A leucine in a surface loop is the landmark of this site on a DUF4879 domain-containing protein from Bacillales. It shares the site with a lysine, a pair of loop prolines and hydrophobic isoleucine and valine side chains. The binder is a helical minibinder of 66 residues.

Target sequence, possibly one domain of the protein: MGSSGYSGGSYGGAGGGAVNKCGDTLIIQIIVNQNQGSIWYNTAVSDDVYINLNKTSILPKIEVLKIDDNTLVGVAPPSYGWVINCIENGWKYQGVILKKEGTEYDPRVTVQLSGVK

Starting binder: SDLEYLVNNLRRLLSYESGYEDELRLVVRLAKRAGLSREVEEEFERMAREKGREDVLEEFRRMMAQ

Structure prediction before any mutation:
Amino acid sequence: MGSSGYSGGSYGGAGGGAVNKCGDTLIIQIIVNQNQGSIWYNTAVSDDVYINLNKTSILPKIEVLKIDDNTLVGVAPPSYGWVINCIENGWKYQGVILKKEGTEYDPRVTVQLSGVK
Amino acid sequence: SDLEYLVNNLRRLLSYESGYEDELRLVVRLAKRAGLSREVEEEFERMAREKGREDVLEEFRRMMAQ
């Protein structure tokens, strides 16, 4: 119990050190699945989003979802694994789609998230 | 899936000329942890060759061999 502070089984933990920046604004270029063409057409700058921690597989994932309909927009890259510890310590994250770039075949979505405890 | 997560992150990295090494190393570590090293390498090889990024593929292979 209580060892869930690892970011994806420690892939974000440099020597087990704690990251105490949970209150910082996060600006994340998320990973959008190439086969989710509907995401390109169903997302817009300023759409409201939130984070869900998904731990159903070996690699935990930070999911970004639209508040309005819970559409899964994408997943934070592994380098944001330290945020998992924040979420497990009670931080909740909400924000907006800040930018949408690229193409429908190679979408690049950036979100801005603020944490509150 | 874990495989899709890792492969999609690698696809994103191929669009950068520099600054990708730390993230690449992290993906390698995660692939090993998840038992997906072979599968990830097969997918990445295809993607890297299609984009002419054999430089990143060679770096990936060096990291995998460690």

All structures and outcomes here come from computation, not from an assay.

On the binder's first helix, Asp2 pairs with target Lys61, Leu6 meets target Leu59, and Tyr5 lies against target Ile31, Lys61, Val75 and Pro78. On its second helix, Leu26, Leu30 and Ala34 together cover target Leu59, Pro78 and Ser79.

## Mutant 1

The predicted effect of Tyr5Leu/Leu6Ile/Asn9Met on binding is strongly negative. Ile6 and Met9 keep their predecessors' partners, but Leu5 loses the tyrosine's contact with target Pro78 and its hydrogen bond to the target Ala76 backbone, and the binder shifts. The shorter side chain at position 5 is a plausible cause, though it isn't tested alone.

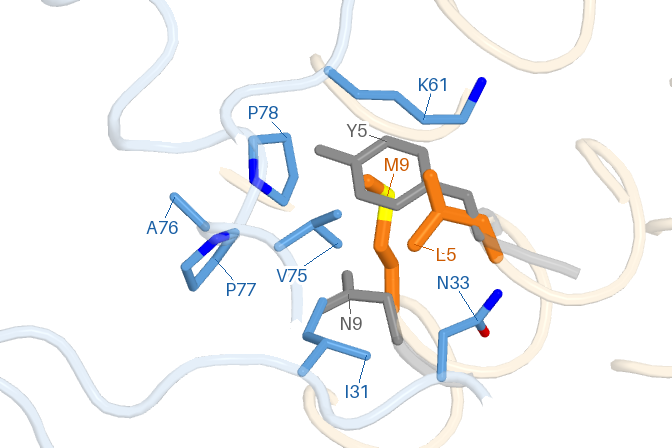
Tyr5Leu and Asn9Met near target Ile31, Ala76 and Pro78, with old side chains gray, new ones orange and target residues blue. Here and below, any dashes link polar atoms that lie close in one sampled model; only those that persist from model to model count as bonds in the text.

## Mutant 2

What Asp2Ala/Leu26Phe/Leu30Phe/Arg33Leu does to predicted binding is reduce it sharply. No reliable arrangement emerges, so only the old contacts offer clues. Alanine cannot replace Asp2's salt bridge to target Lys61 or hydrogen bond to target Ser57, and the phenylalanines may crowd the second helix against target Pro78.

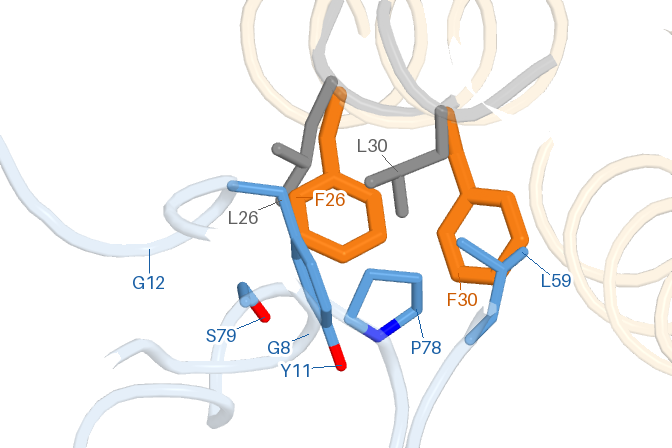
Leu26Phe and Leu30Phe overlaid on the earlier pose, near target Leu59, Pro78 and Ser79.

## Mutant 3

The Tyr5Ile/Leu26Glu/Leu30Met/Ala34Tyr mutant's affinity is estimated to be far below that of the starting design, still the current lead. Its placement is uncertain. Possible costs include removing the Tyr5 ring, putting a charge where Leu26 covers target Pro78, and forcing a large ring into Ala34's spot beside target Leu59.

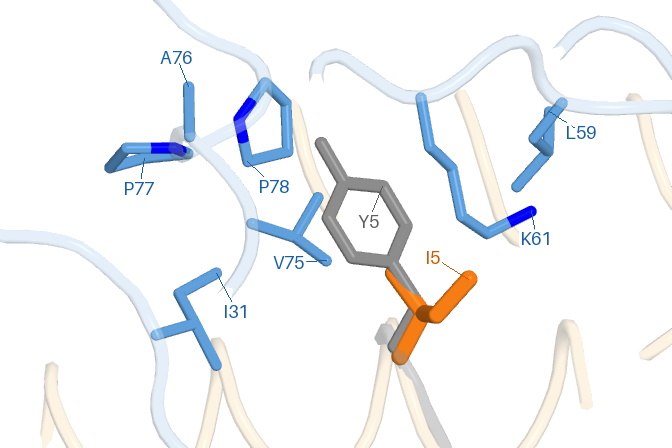
Tyr5Ile overlaid on the earlier pose, near target Lys61, Val75 and Pro78.

## Mutant 4

Under Tyr5Phe/Leu6Lys/Tyr16Phe, modelled binding is much worse, with no dependable complex. The phenylalanines lack the hydroxyls that let Tyr5 and Tyr16 hydrogen-bond to target Ala76 and Gln29, respectively. Lys6 also brings a charge toward the greasy target Leu59, and any of these could contribute.

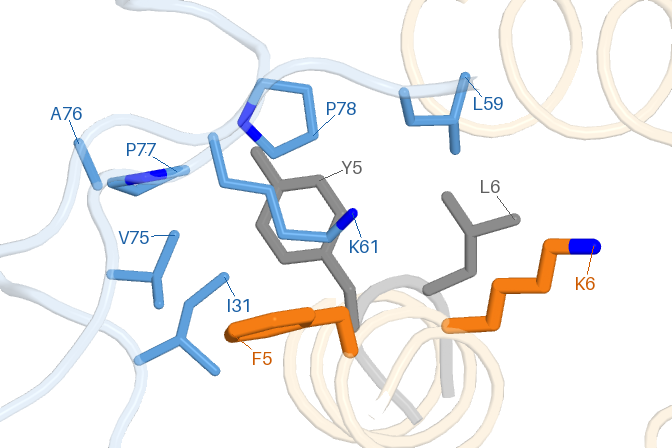
Tyr5Phe and Leu6Lys overlaid on the earlier pose, near target Leu59 and Ala76.

## Mutant 5

As a result of Leu6Val/Asn8Tyr/Arg12Ile, much predicted affinity is lost. Tyr8 and Ile12 both reach target Ile31, but Tyr5 loses it, Arg12's contact with target Pro77 disappears, and the shorter Val6 only grazes target Leu59. The new packing apparently doesn't repay those losses.

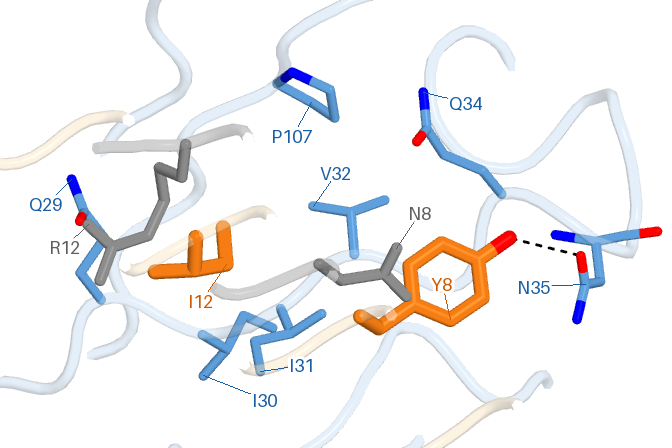
Arg12Ile and Asn8Tyr near target Gln29, Ile31 and Gln34.

## Mutant 6

It seems from the prediction that Arg12Phe binds more strongly than the current lead. Where arginine rests on target Pro77, the phenyl ring lies against target Gln29, Ile31 and Arg108. A neutral, flat side chain probably suits this patch because it covers the isoleucine without repelling the target's arginine. Binder Arg11 also gains a salt bridge to target Asp106, although Tyr5 leaves target Ile31. This lone mutation earns the credit and is carried forward.

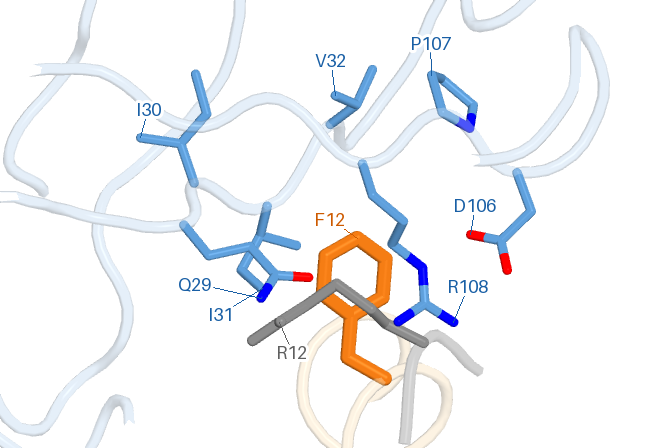
Arg12Phe near target Gln29, Ile31 and Arg108.

## Mutant 7

The computed effect of Glu17Asp/Gly19Pro/Leu30Tyr/Arg33His is strongly negative. Tyr30 retains target Leu59 and Pro78, but the binder shifts, its loop lets go of target Gly8 and Gly9, and Arg11's salt bridge breaks. Replacing flexible glycine with rigid proline may help distort that loop.

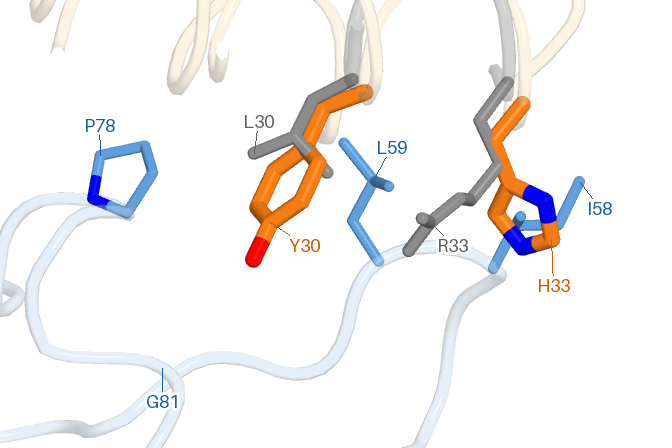
Leu30Tyr and Arg33His near target Ile58, Leu59 and Pro78.

## Mutant 8

What Val7Ile/Asn9Thr/Asp22Glu does to predicted binding is improve it, making this the current lead. Thr9 keeps target Pro78 but drops target Ile31, Ile7 has no stable partner, and Glu22 merely brushes target Ala14. Binder Glu23 gains a hydrogen bond to target Tyr11, while Arg11's salt bridge goes. These contacts don't clearly explain the gain.

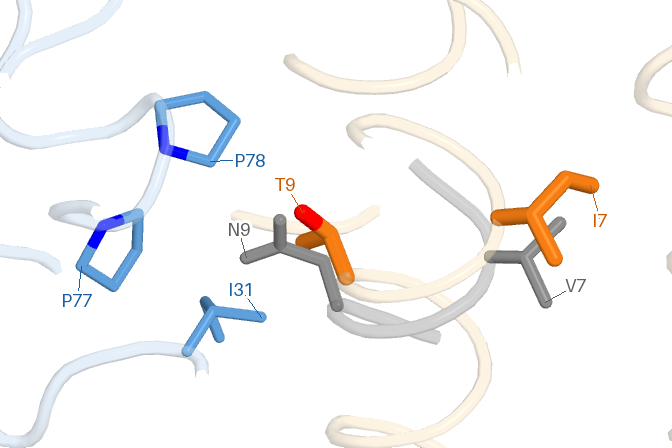
Asn9Thr and Val7Ile, shown with target Ile31, Pro77 and Pro78.

## Mutant 9

The affinity of Tyr5Ser/Phe12Tyr/Glu23Gly/Leu30Phe is estimated to be far lower than the current lead's, and its docking is unresolved. Serine likely gives up much of Tyr5's packing. Glycine removes the Glu23 side chain that engages target Tyr11 and Ser79, and may also loosen the second helix.

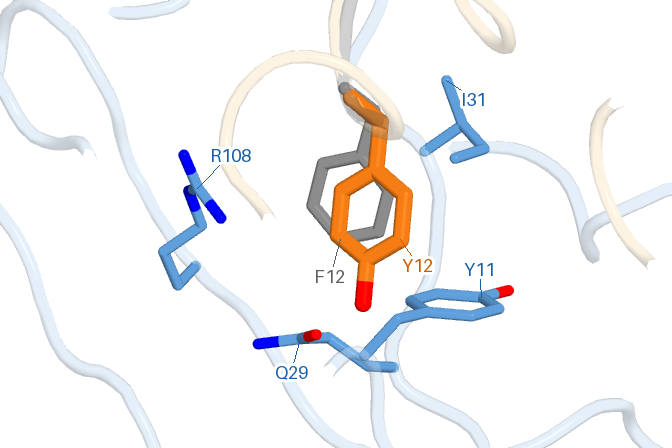
Phe12Tyr overlaid on the earlier pose, near target Tyr11, Gln29, Ile31 and Arg108.

## Mutant 10

Under Asp2Tyr/Ser18His/Gly19Trp/Leu26Gln, binding is expected to be much worse. No trustworthy structure results, but Asp2's charge is gone from beside target Lys61, and a polar amide replaces the leucine over target Pro78. The bulkier loop may also fit poorly along target Ser10 and Tyr11.

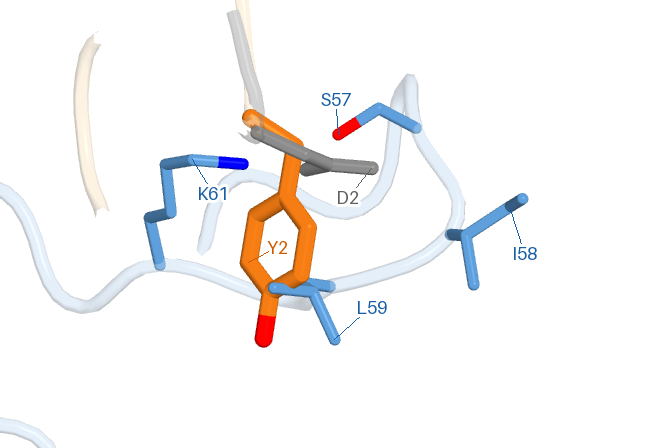
Asp2Tyr overlaid on the earlier pose, near target Ser57, Leu59 and Lys61.

## Mutant 11

As a result of Asp2Ile/Asn8Phe/Glu17Tyr, computed affinity drops steeply, and the binder finds no convincing position. Isoleucine cannot reproduce Asp2's polar bonds to target Ser57, Lys61 and the backbone between them. The new rings may also disturb the contacts Asn8 makes with target Asn33 and Glu17 with target Gly8.

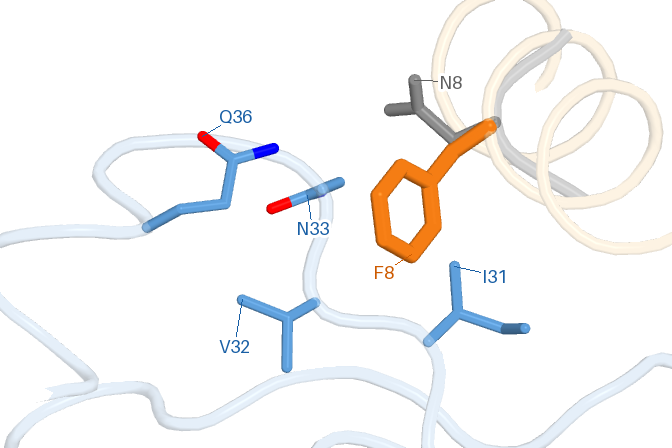
Asn8Phe overlaid on the earlier pose, near target Ile31 and Asn33.

## Mutant 12

Ser15Gly/Glu17Pro/Arg33Lys seems, as modelled, to bind about as strongly as the current lead, and isn't kept. The binder shifts, and positions 15 and 17 lose their hydrogen bonds to target Gly8, Gly9 and Arg108. Meanwhile Thr9 picks up target Ile31, and Phe12's backbone bonds to target Arg108. Either these gains compensate, or the target's glycine-rich N-terminal stretch contributes little.

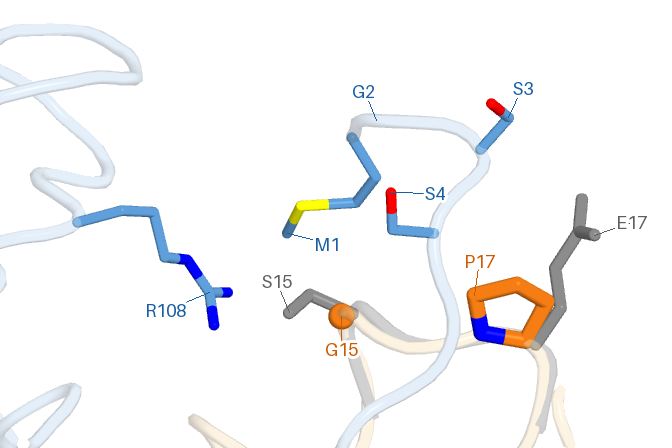
Ser15Gly and Glu17Pro near target Ser4 and Arg108, with the old binder overlaid on the new pose.

## Mutant 13

The predicted effect of Asp2Ile/Glu17Asn/Gly19Phe/Leu26His is strongly negative. With no reliable complex, the likely suspects are the loss of Asp2's polar network and a polar ring replacing Leu26 over target Pro78. The loop mutations can't be excluded either.

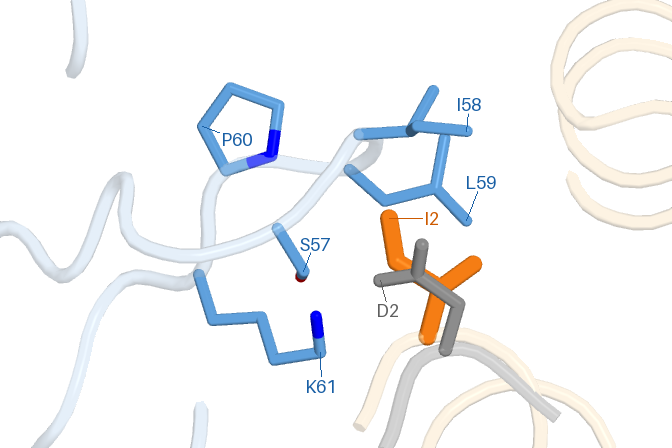
Asp2Ile overlaid on the earlier pose, near target Ser57, Leu59 and Lys61.

## Mutant 14

What Glu23Asp does to computed binding is essentially nothing, so the current lead stays. The shorter acid on the second helix still hydrogen-bonds to target Tyr11 and Ser79, and now touches target Pro78. Either acid seems adequate here. Binder Tyr5 also trades target Ala76 and Pro78 for target Leu59, which suggests that its hydrogen bond is dispensable.

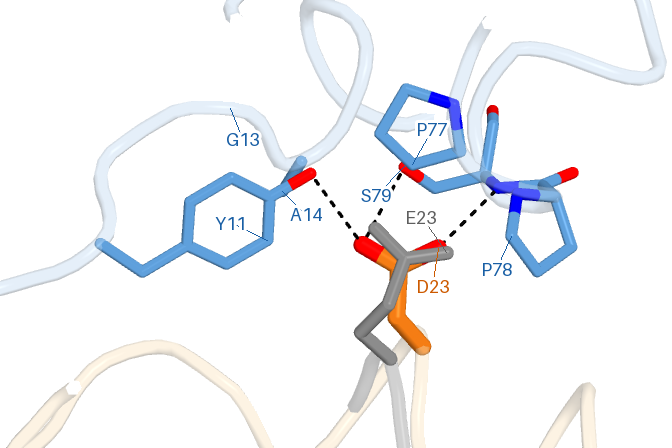
Glu23Asp near target Tyr11, Pro78 and Ser79.

## Mutant 15

The affinity of Tyr16Met/Glu23Asp/Val27Thr/Leu30Gln is estimated to be higher than the current lead's, and all these mutations are carried forward. Met16 gives up the tyrosine's contacts, including hydrogen bonds to target Gln29 and Arg108. Asp23 holds target Pro78 and Ser79 without target Tyr11, Thr27 stays marginal, and Gln30 keeps only target Leu59.

The binder shifts, bringing Tyr5 onto target Leu59, Thr9 onto target Ile31 and Phe12 onto target Pro77, while Asp2 and Tyr5 lose hydrogen bonds to the target backbone. Better seating of the first helix may explain the gain. Since Glu23Asp alone is neutral, the other mutations or the combination probably matter.

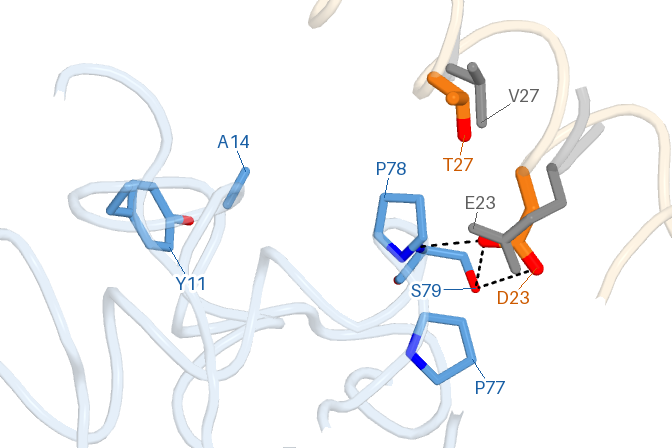
Glu23Asp and Val27Thr near target Pro77, Pro78 and Ser79.

## Mutant 16

Under Asp2Ile/Tyr5Arg/Phe12Tyr, predicted binding is far worse, with no settled placement. Target Lys61 would lose its acidic partner and face a positive arginine in place of Tyr5, a plausible source of repulsion. The added hydroxyl at position 12 can't be judged separately.

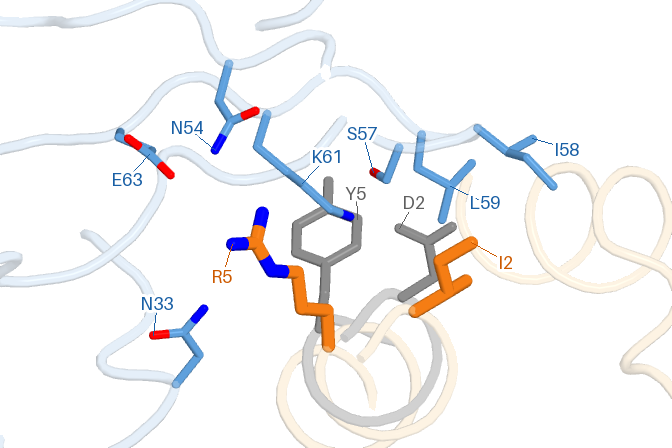
Tyr5Arg and Asp2Ile near target Ser57, Leu59 and Lys61.

## Mutant 17

As a result of Thr9Val/Leu26Arg/Gln30Ile, a great deal of modelled affinity is lost. Each new side chain keeps the old partners, yet Tyr5, Phe12 and Arg33 lose target Leu59, Pro77 and Ile58, respectively. A charge over target Pro78 or a branched isoleucine beside target Leu59 may spoil the wider fit, even with local contacts intact.

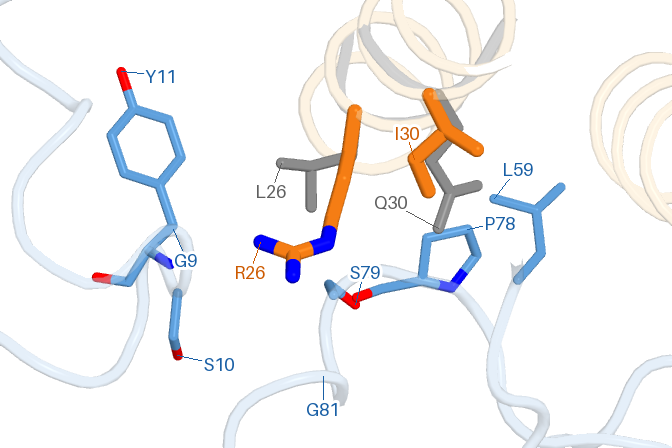
Leu26Arg and Gln30Ile near target Leu59, Pro78 and Ser79, with the old binder overlaid on the new pose.

## Mutant 18

It seems from the prediction that Asn8Met binds about as strongly as the current lead. A hydrogen bond to target Asn33 gives way to packing against target Ile31 and Asn33, apparently an even trade on this mixed polar and hydrophobic surface. Asn8 stays.

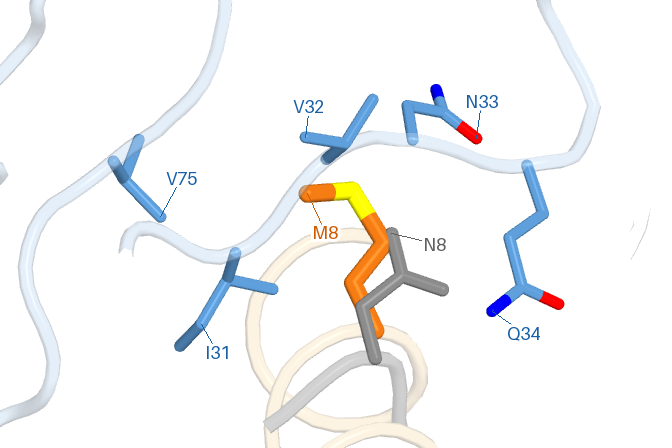
Asn8Met near target Ile31 and Asn33.

## Mutant 19

The expected effect of Asp2Ala/Phe12Val/Leu26Ser/Ala34Leu on binding is strongly negative, and the complex is poorly defined. Smaller side chains probably strip away the salt bridge to target Lys61 and much of the cover over target Ile31 and Pro78, while Leu34 may crowd target Leu59.

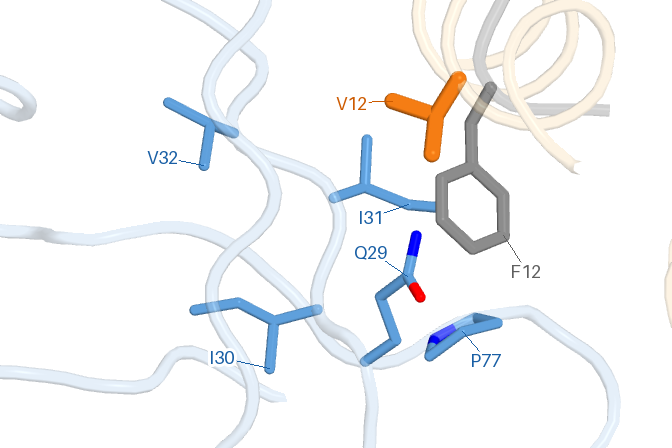
Phe12Val near target Gln29, Ile31 and Pro77.

## What the predictions favor

The best design is mutant 15, predicted to bind far better than the start. It carries Val7Ile/Asn9Thr/Arg12Phe/Tyr16Met/Asp22Glu/Glu23Asp/Val27Thr/Leu30Gln, and its interface is modelled with confidence.

Final binder: SDLEYLINTLRFLLSMESGYEEDLRLTVRQAKRAGLSREVEEEFERMAREKGREDVLEEFRRMMAQ

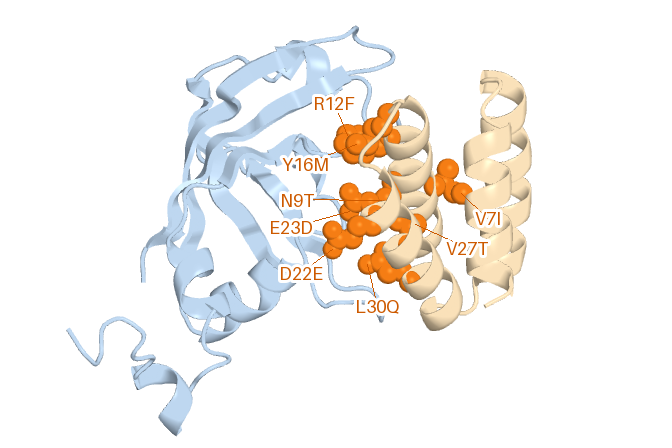
The final complex, with the target pale blue, the binder pale orange and side chains that differ from the start as orange spheres.

On the first helix, the predictions favor an acid at position 2 for target Ser57 and Lys61, tyrosine at 5 against target Leu59, Lys61 and Val75, and leucine at 6 beside target Leu59. A small Thr9 spans target Ile31 and Pro78. Phenylalanine at 12, over target Gln29, Ile31 and Pro77, is the only improvement shown in isolation. Position 8 accepts asparagine or methionine.

On the second helix, they favor either acid at 23 for target Ser79 and leucine at 26 over target Pro78, with glutamine or leucine at 30 and a small Ala34 beside target Leu59. Loop contacts with the target's glycine-rich stretch appear optional.

The changes to avoid are replacing Asp2, Tyr5 or Leu26 and placing an aromatic ring at 30. Every mutant that does so is predicted to bind far worse, although each carries other mutations too, so the individual blame remains an inference.